Reading a mixed-charge helical site on a DUF4276 family protein with a nanobody

How do you bind a surface that is greasy in one spot and charged almost everywhere around it? That is the problem with this site on a DUF4276 family protein from Vibrio. Its helices and loops offer acids, bases, small polar groups and a modest hydrophobic patch side by side, so a binder has to match charges without wasting the patch. Everything here, structures and binding effects alike, comes from computer prediction; nothing was measured at the bench.

Target (possibly one domain of the full protein): MIYILVEGSDDKRFVESVLKPILSKHYSNIKVWEYAKKKDLMIENFLKSITSMGADCLFLADADNNCAEKVKASYLSKFKYLKSDRLYVVLREIEAWYLSGIDENNTHIKLTKKIPDDTSNITKEMFASYFMRLTCTEAKIESLTDFNFALAAKRNSSFNNLISQY
Starting nanobody: QVQLVESGGGLVQAGGSLRLSCAASGFTVSSYDMRWYRQAPGKEREWVAAIWRTGGSRYYADSVKGRFTISRDNAKNTVYLQMNSLKPEDTAVYYCNVKIKQASGKWDDYWGQGTQVTVSA

Modelled complex:
Amino acid sequence: MIYILVEGSDDKRFVESVLKPILSKHYSNIKVWEYAKKKDLMIENFLKSITSMGADCLFLADADNNCAEKVKASYLSKFKYLKSDRLYVVLREIEAWYLSGIDENNTHIKLTKKIPDDTSNITKEMFASYFMRLTCTEAKIESLTDFNFALAAKRNSSFNNLISQY
Amino acid sequence: QVQLVESGGGLVQAGGSLRLSCAASGFTVSSYDMRWYRQAPGKEREWVAAIWRTGGSRYYADSVKGRFTISRDNAKNTVYLQMNSLKPEDTAVYYCNVKIKQASGKWDDYWGQGTQVTVSA
Repeated sequence: MIYILVEGSDDKRFVESVLKPILSKHYSNIKVWEYAKKKDLMIENFLKSITSMGADCLFLADADNNCAEKVKASYLSKFKYLKSDRLYVVLREIEAWYLSGIDENNTHIKLTKKIPDDTSNITKEMFASYFMRLTCTEAKIESLTDFNFALAAKRNSSFNNLISQY
Repeated sequence: QVQLVESGGGLVQAGGSLRLSCAASGFTVSSYDMRWYRQAPGKEREWVAAIWRTGGSRYYADSVKGRFTISRDNAKNTVYLQMNSLKPEDTAVYYCNVKIKQASGKWDDYWGQGTQVTVSA
């Protein structure tokens, strides 16, 4: 059993569509838990419960405007039951991972411009600019329809870091 | 010969409920991501909801989240949109959609004829 802790609904959508199929080869039961609306004490108690059950954990955190090491250190200092090898930092926000898996040669999506070879600096504000006439939510959903793992791993080192474990 | 046929639309008072159906033929609904869109008079078609083939994850536009529920019945090869707490601004033609990648790599986009939903004040 594995619990995947994510910030919000956009992260949960990505995990359920992209990561869950990979993780299903290793775990019979996969639960995704959103932490953005939770108090720190509730998150810590949940992490403690996961440890007590002997379940696996995967914790995703956005880097935003910080380096991955500072974000990782901040979370580890805040949550006693969070282990370093269970915490993965997204560069820079989950939207960069959404964008990274679009294969321009095999997509139903009408793009306004070429997707960068390195997406590690793509913000959620920049994400929408790649899509012709789609809302941000719709663009995220459509980017997952035929997500290309190998291409995403090449474009985003934080995504590659996570999937290389499986 | 992919075909999508919507039904269940009609006239309803604000605060009421409707359930739309999308009967599919020529493909298996559980094998593809299915979508609902709507188009109000004089406006562009907008995405409303989606149901993912893998794990059955469900997604909603912000304007309908908490009020609408997408679901499917694999035995009937049918997708549903349960619409609760309807508002006049939900008045539109509702369309079912599937996007299918052919063996050639070309993407085909299939739409039903639509079903009219009218919400009176």

Residue numbers simply count along each chain, so they are not standard antibody numbering. In the starting model, the binder's R35 (CDR1) pairs with target E142, and its K101 (CDR3) with target D146. Framework E44 pairs with target R133, while framework W47 lies over target T137, E138 and I141. CDR2 covers the target's E16, S17 and I141 region, and W107 in CDR3 sits among the loop residues N106 to H108. Each variant below is built on the parent, meaning the best design so far.

1. The first variant is K99R, in CDR3. In the parent, K99 rests against target H108. Engineered into the parent, the replacement is predicted to loosen binding to the target by a wide margin, so the parent stays. The model finds no reliable placement for R99. Positive charge is kept, so charge alone doesn't explain the loss; arginine's larger head group may fit poorly here.

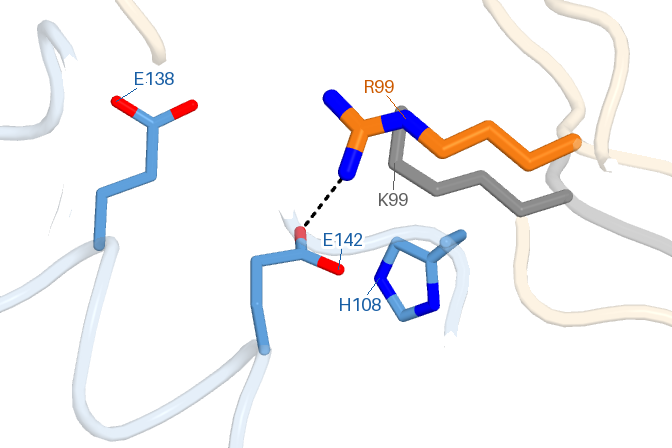
Close-up of K99R, with the old side chain gray, the new one orange, and target residues H108, E138 and E142 blue. Throughout, dashed lines are the polar contacts of just the one model drawn; the text goes by what most predictions agree on, which may be fewer bonds.

2. Next come two CDR1 replacements together, D33N and R35S. D33 has only a marginal contact with target T145, whereas R35 forms a salt bridge with E142 and an H-bond to T145. Seemingly, the double variant's predicted affinity for the target is much lower than the parent's, and the parent is kept. No dependable pose emerges. Both replacements remove a charge, and this pair can't say which matters more.

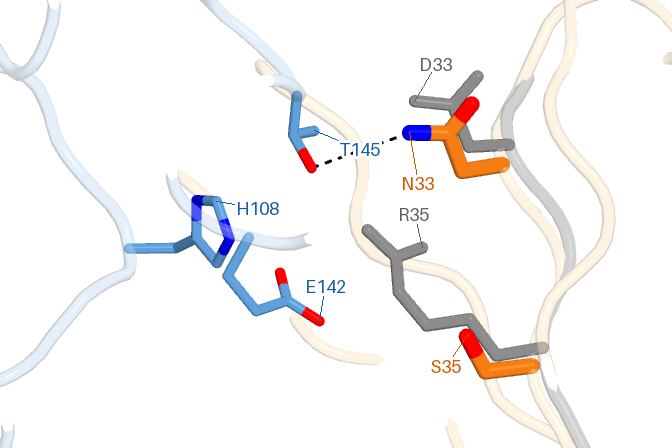
Close-up of D33N and R35S, with target residues H108, E142 and T145.

3. This variant carries R35S alone, again giving up the arginine that bridges to target E142 and H-bonds to T145. It is predicted to show far weaker binding than the parent, which remains in place. The modelled complex is again unreliable. Serine is short and uncharged, so the likely reason is that E142 loses its ionic partner. R35S is enough to cause a large predicted loss by itself; D33N's share stays unknown.

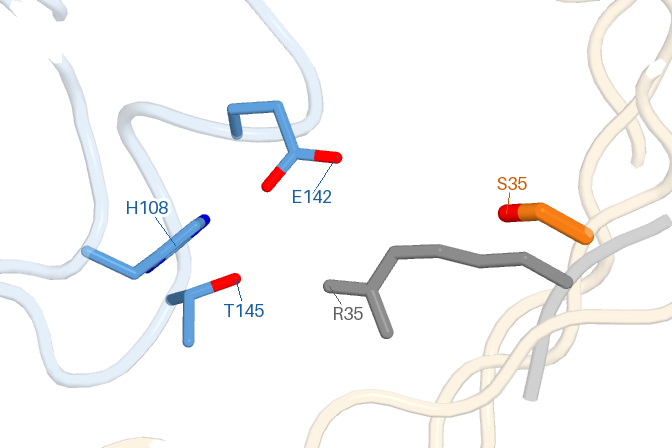
Close-up of R35S, with target residues H108, E142 and T145.

4. Now R35K is paired with S57G in CDR2. R35 has the contacts just described, and S57 H-bonds to target E16. Engineered into the parent, the pair is predicted to loosen binding drastically, and neither replacement is carried forward. There is no trustworthy pose to read. Lysine keeps the positive charge but can make fewer H-bonds than arginine, which may matter; still, glycine also removes the serine's side chain, so the blame can't be assigned.

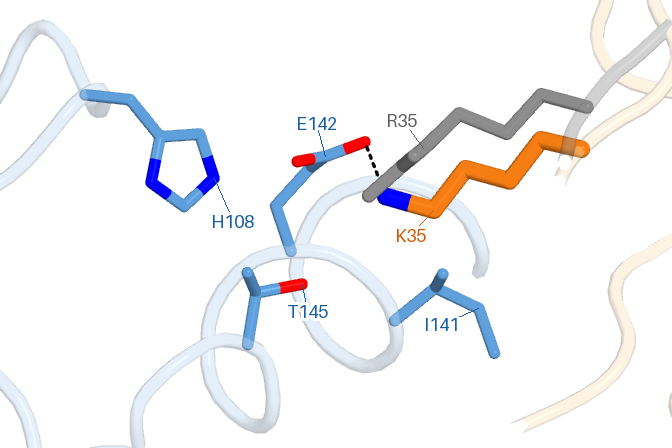
Close-up of R35K, with target residues H108, I141, E142 and T145.

5. W107S changes the large CDR3 aromatic. W107 H-bonds to the backbone of target N106 and covers T107, H108, T145 and D146. Seemingly, the variant's predicted affinity for the target is far lower than the parent's, so W107 stays. The model doesn't settle on a pose for S107. Serine is much too small to cover the same surface, and that lost contact area is the probable cause.

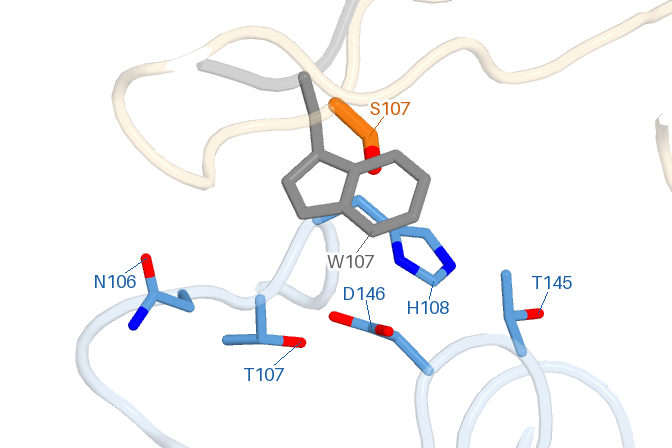
Close-up of W107S laid onto the parent's pose, with target residues N106, T107, H108, T145 and D146.

6. Two CDR2 replacements arrive together: W52F and G55E. W52 H-bonds to target S17 and packs against I141, L144 and T145; G55 has no lasting contact. The variant is predicted to show stronger binding than the parent, and it becomes the new parent. F52 keeps I141 and L144 but gives up S17 and T145, while E55 touches nothing steadily. The contacts therefore don't explain the gain, and it can't be credited to either replacement.

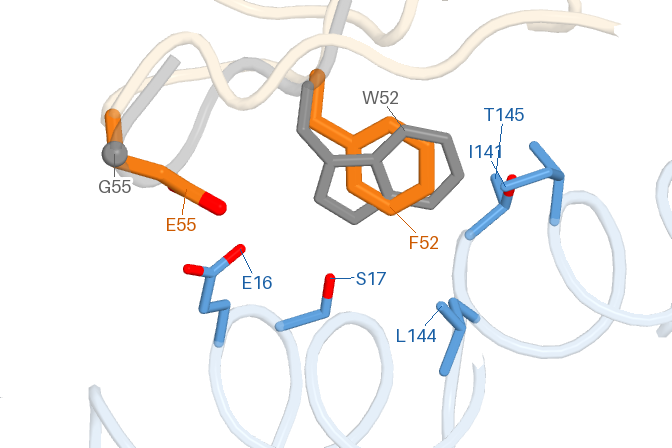
Close-up of W52F and G55E, with target residues E16, S17, I141, L144 and T145.

7. R53S in CDR2 is combined with K99I in CDR3. R53 only grazes target T145, and K99 lies against H108. Engineered into the parent, the pair is predicted to loosen binding severely, so both original residues stay. No credible pose is found. Isoleucine is hydrophobic but lacks lysine's charge and length, which may be a poor exchange beside H108, although R53S could contribute too.

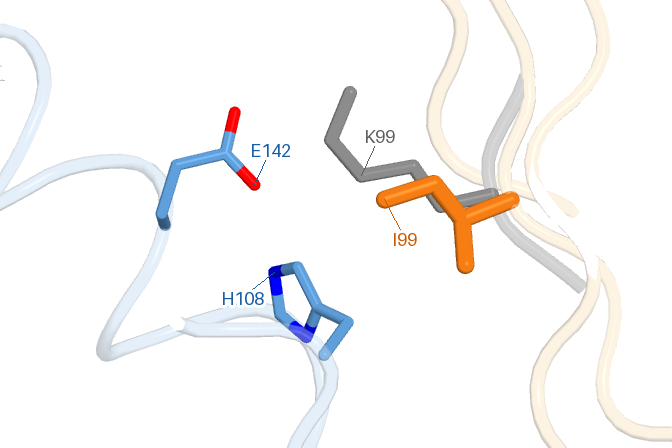
Close-up of K99I laid onto the parent's pose, with target residues H108 and E142.

8. Staying in CDR3, this variant joins K101F to G105S. K101 forms a salt bridge with target D146, and G105 just reaches N106. Seemingly, its predicted affinity for the target is much lower than the parent's, and the parent is unchanged. The modelled pose is not dependable. Phenylalanine can't neutralize D146, a plausible reason for the loss, but the two replacements were not separated.

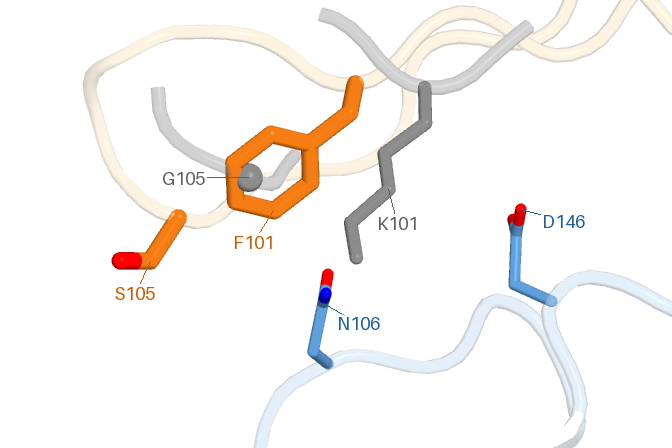
Close-up of K101F and G105S, with target residues N106 and D146.

9. G105E puts an acid where glycine has only a slight contact with target N106. The variant is predicted to bind about on par with the parent, and it is not carried forward. E105 does gain an H-bond to N106 and packs against it. Perhaps this polar contact, at a loop position, only repays the cost of ordering a longer side chain.

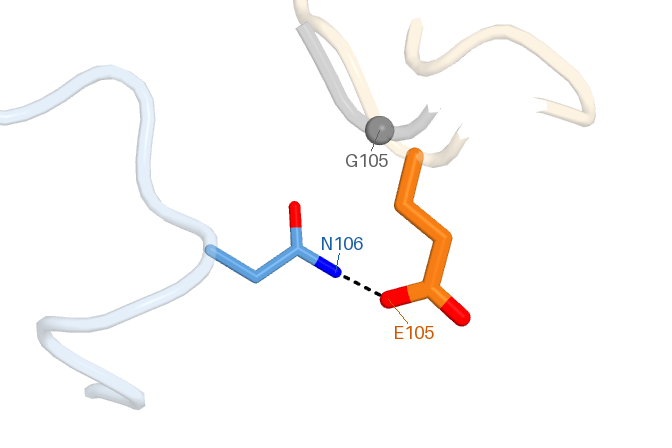
Close-up of G105E, with target residue N106.

10. D33E in CDR1 comes with Y59R in CDR2. In the current parent, D33 H-bonds to target T145, and Y59 packs on R13 and I141. Engineered into the parent, the two are predicted to loosen binding very strongly, and both are dropped. The model gives no firm pose. R59 would bring a positive charge close to target R13, so repulsion is a fair suspicion, but D33E may share the blame.

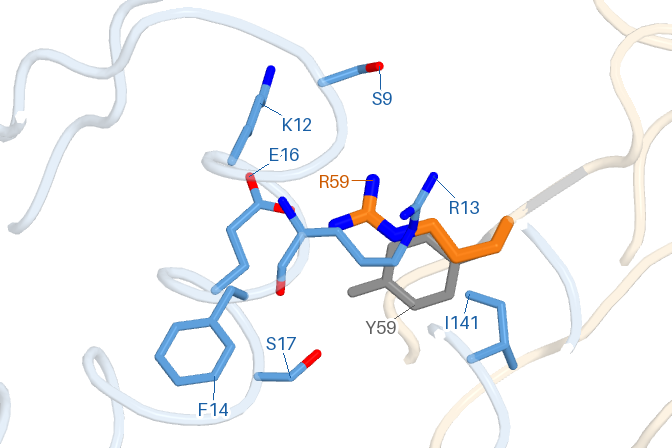
Close-up of Y59R laid onto the parent's pose, with target residues S9, K12, R13, F14, E16, S17 and I141.

11. S57L is a single CDR2 replacement. S57 has no steady target contact in this parent, its earlier H-bond to E16 being absent. Seemingly, the variant's predicted affinity for the target is higher than the parent's, and L57 is carried forward. Leucine now packs on target E16. The larger nonpolar side chain probably helps by burying more surface, here against the carbon portion of an acidic residue.

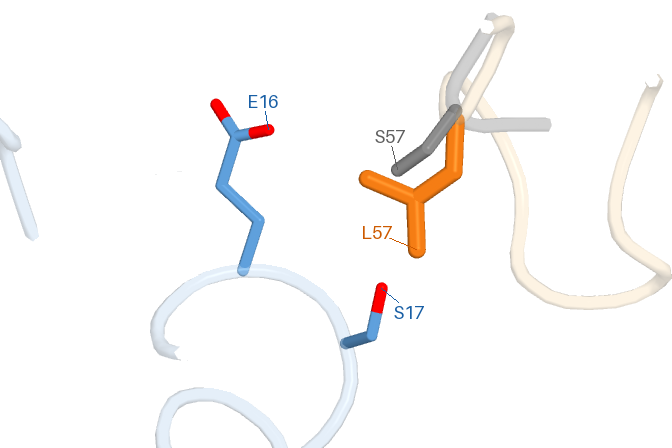
Close-up of S57L, with target residues E16 and S17.

12. R53K and Y59H come as a CDR2 pair. R53 H-bonds to the backbone of target T145; Y59 packs on R13 and I141 and H-bonds to S17. The variant is predicted to show stronger binding than the parent, and both replacements are kept. K53 has no steady contact, and H59 keeps R13 and I141 but not the S17 H-bond. Elsewhere, L57 now also reaches S17, and K101 packs on N106. Those additions may offset the losses, though neither replacement can be singled out.

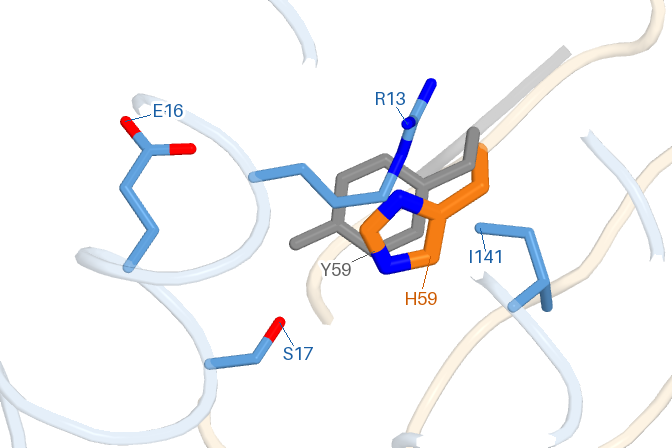
Close-up of Y59H, with target residues R13, E16, S17 and I141.

13. T54Y enlarges a CDR2 residue that has only faint contact with target S17 and P21. Engineered into the parent, it is predicted to tighten binding to the target, and Y54 joins the parent. The tyrosine packs on K20 and P21, and neighboring E55 gains a salt bridge with K20. A broad aromatic ring suits proline and lysine's carbon chain, so added packing is the likely source of the gain, with the new ion pair perhaps helping.

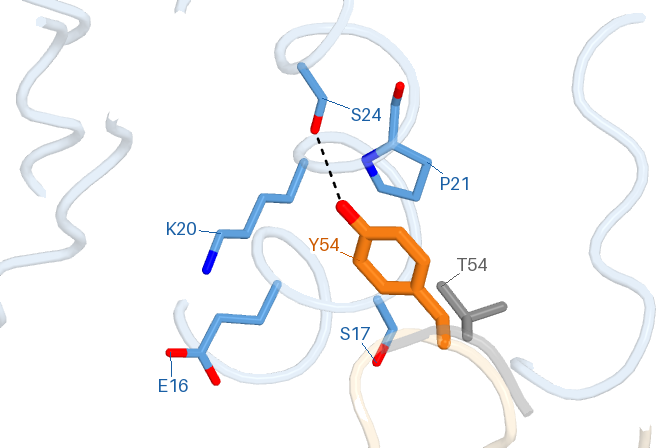
Close-up of T54Y, with target residues E16, S17, K20, P21 and S24.

14. Y54R falls at that same position, replacing the ring that packs on target K20 and P21. Seemingly, the variant's predicted affinity for the target is lower than the parent's, so Y54 stays. R54 H-bonds to the backbone of S17 and still packs on P21, but its contact with K20 is gone; framework Y37 also gains an H-bond to E138. The new H-bonds don't appear to compensate, perhaps because arginine and K20 are both positive.

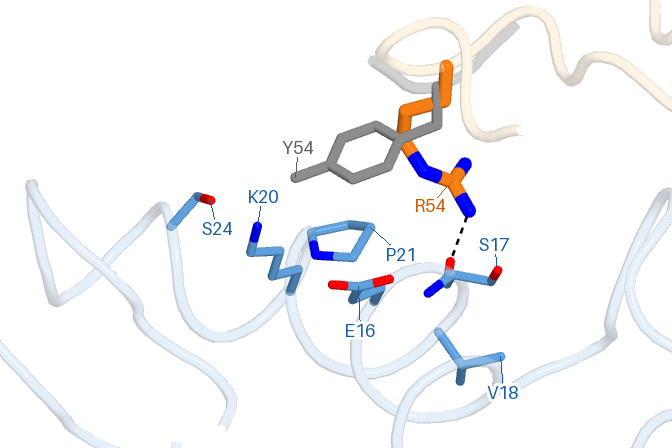
Close-up of Y54R, with target residues E16, S17, V18, K20, P21 and S24.

15. L57S takes position 57 back to serine, removing a leucine that packs on target E16 and S17. The variant is predicted to show far weaker binding than the parent, and L57 is retained. S57 H-bonds to S17 but loses the packing on E16, and Y54 no longer packs on P21. One H-bond seems a poor substitute for that nonpolar contact.

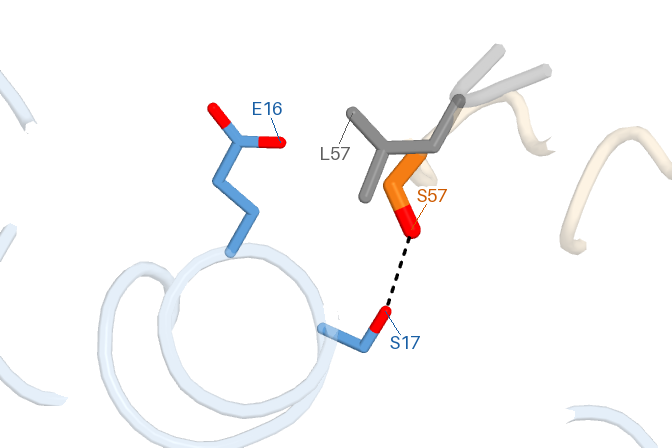
Close-up of L57S, with target residues E16 and S17.

The best design overall is therefore the parent left after variant 13, carrying W52F, R53K, T54Y, G55E, S57L and Y59H. Its predicted affinity is far above that of the starting nanobody.

Final nanobody: QVQLVESGGGLVQAGGSLRLSCAASGFTVSSYDMRWYRQAPGKEREWVAAIFKYEGLRHYADSVKGRFTISRDNAKNTVYLQMNSLKPEDTAVYYCNVKIKQASGKWDDYWGQGTQVTVSA

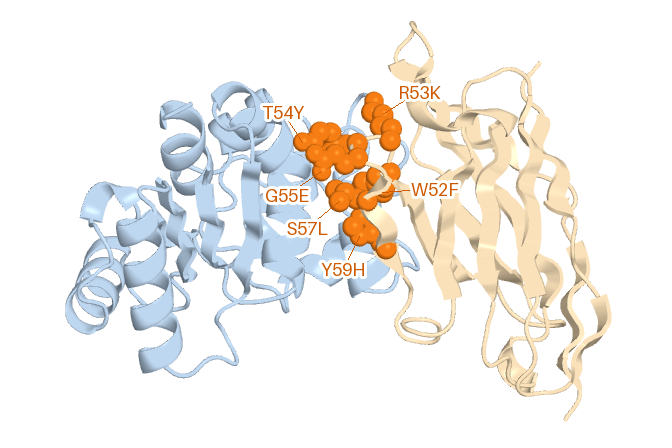
The whole final complex, with the target pale blue, the binder pale orange, and side chains that differ from the start shown as orange spheres.

What does this target want from a binder? The predictions favor positive charge facing its acids: arginine at 35 for E142 and lysine at 101 for D146. Serine at 35 is clearly disfavored; lysine at 35 and phenylalanine at 101 failed only alongside other changes. Lysine at 99, beside H108, looks hard to replace, since even arginine is predicted to fail there. Position 107 appears to need a large aromatic, not serine.

In CDR2, the predictions favor nonpolar and aromatic surface: leucine at 57 over serine, and tyrosine at 54 over threonine or arginine. Phenylalanine at 52 and histidine at 59 are compatible with improvement, but each arrived with a partner. Glutamate at 55 looks useful once it pairs with K20, though it was never tested alone. Avoid adding positive charge near K20, and probably near R13. Framework E44 and W47 hold their contacts in both the starting and final models but were never varied, so keeping them is the cautious choice. Finally, don't count H-bonds alone: at 54, 57 and 105, gaining one brought no predicted improvement.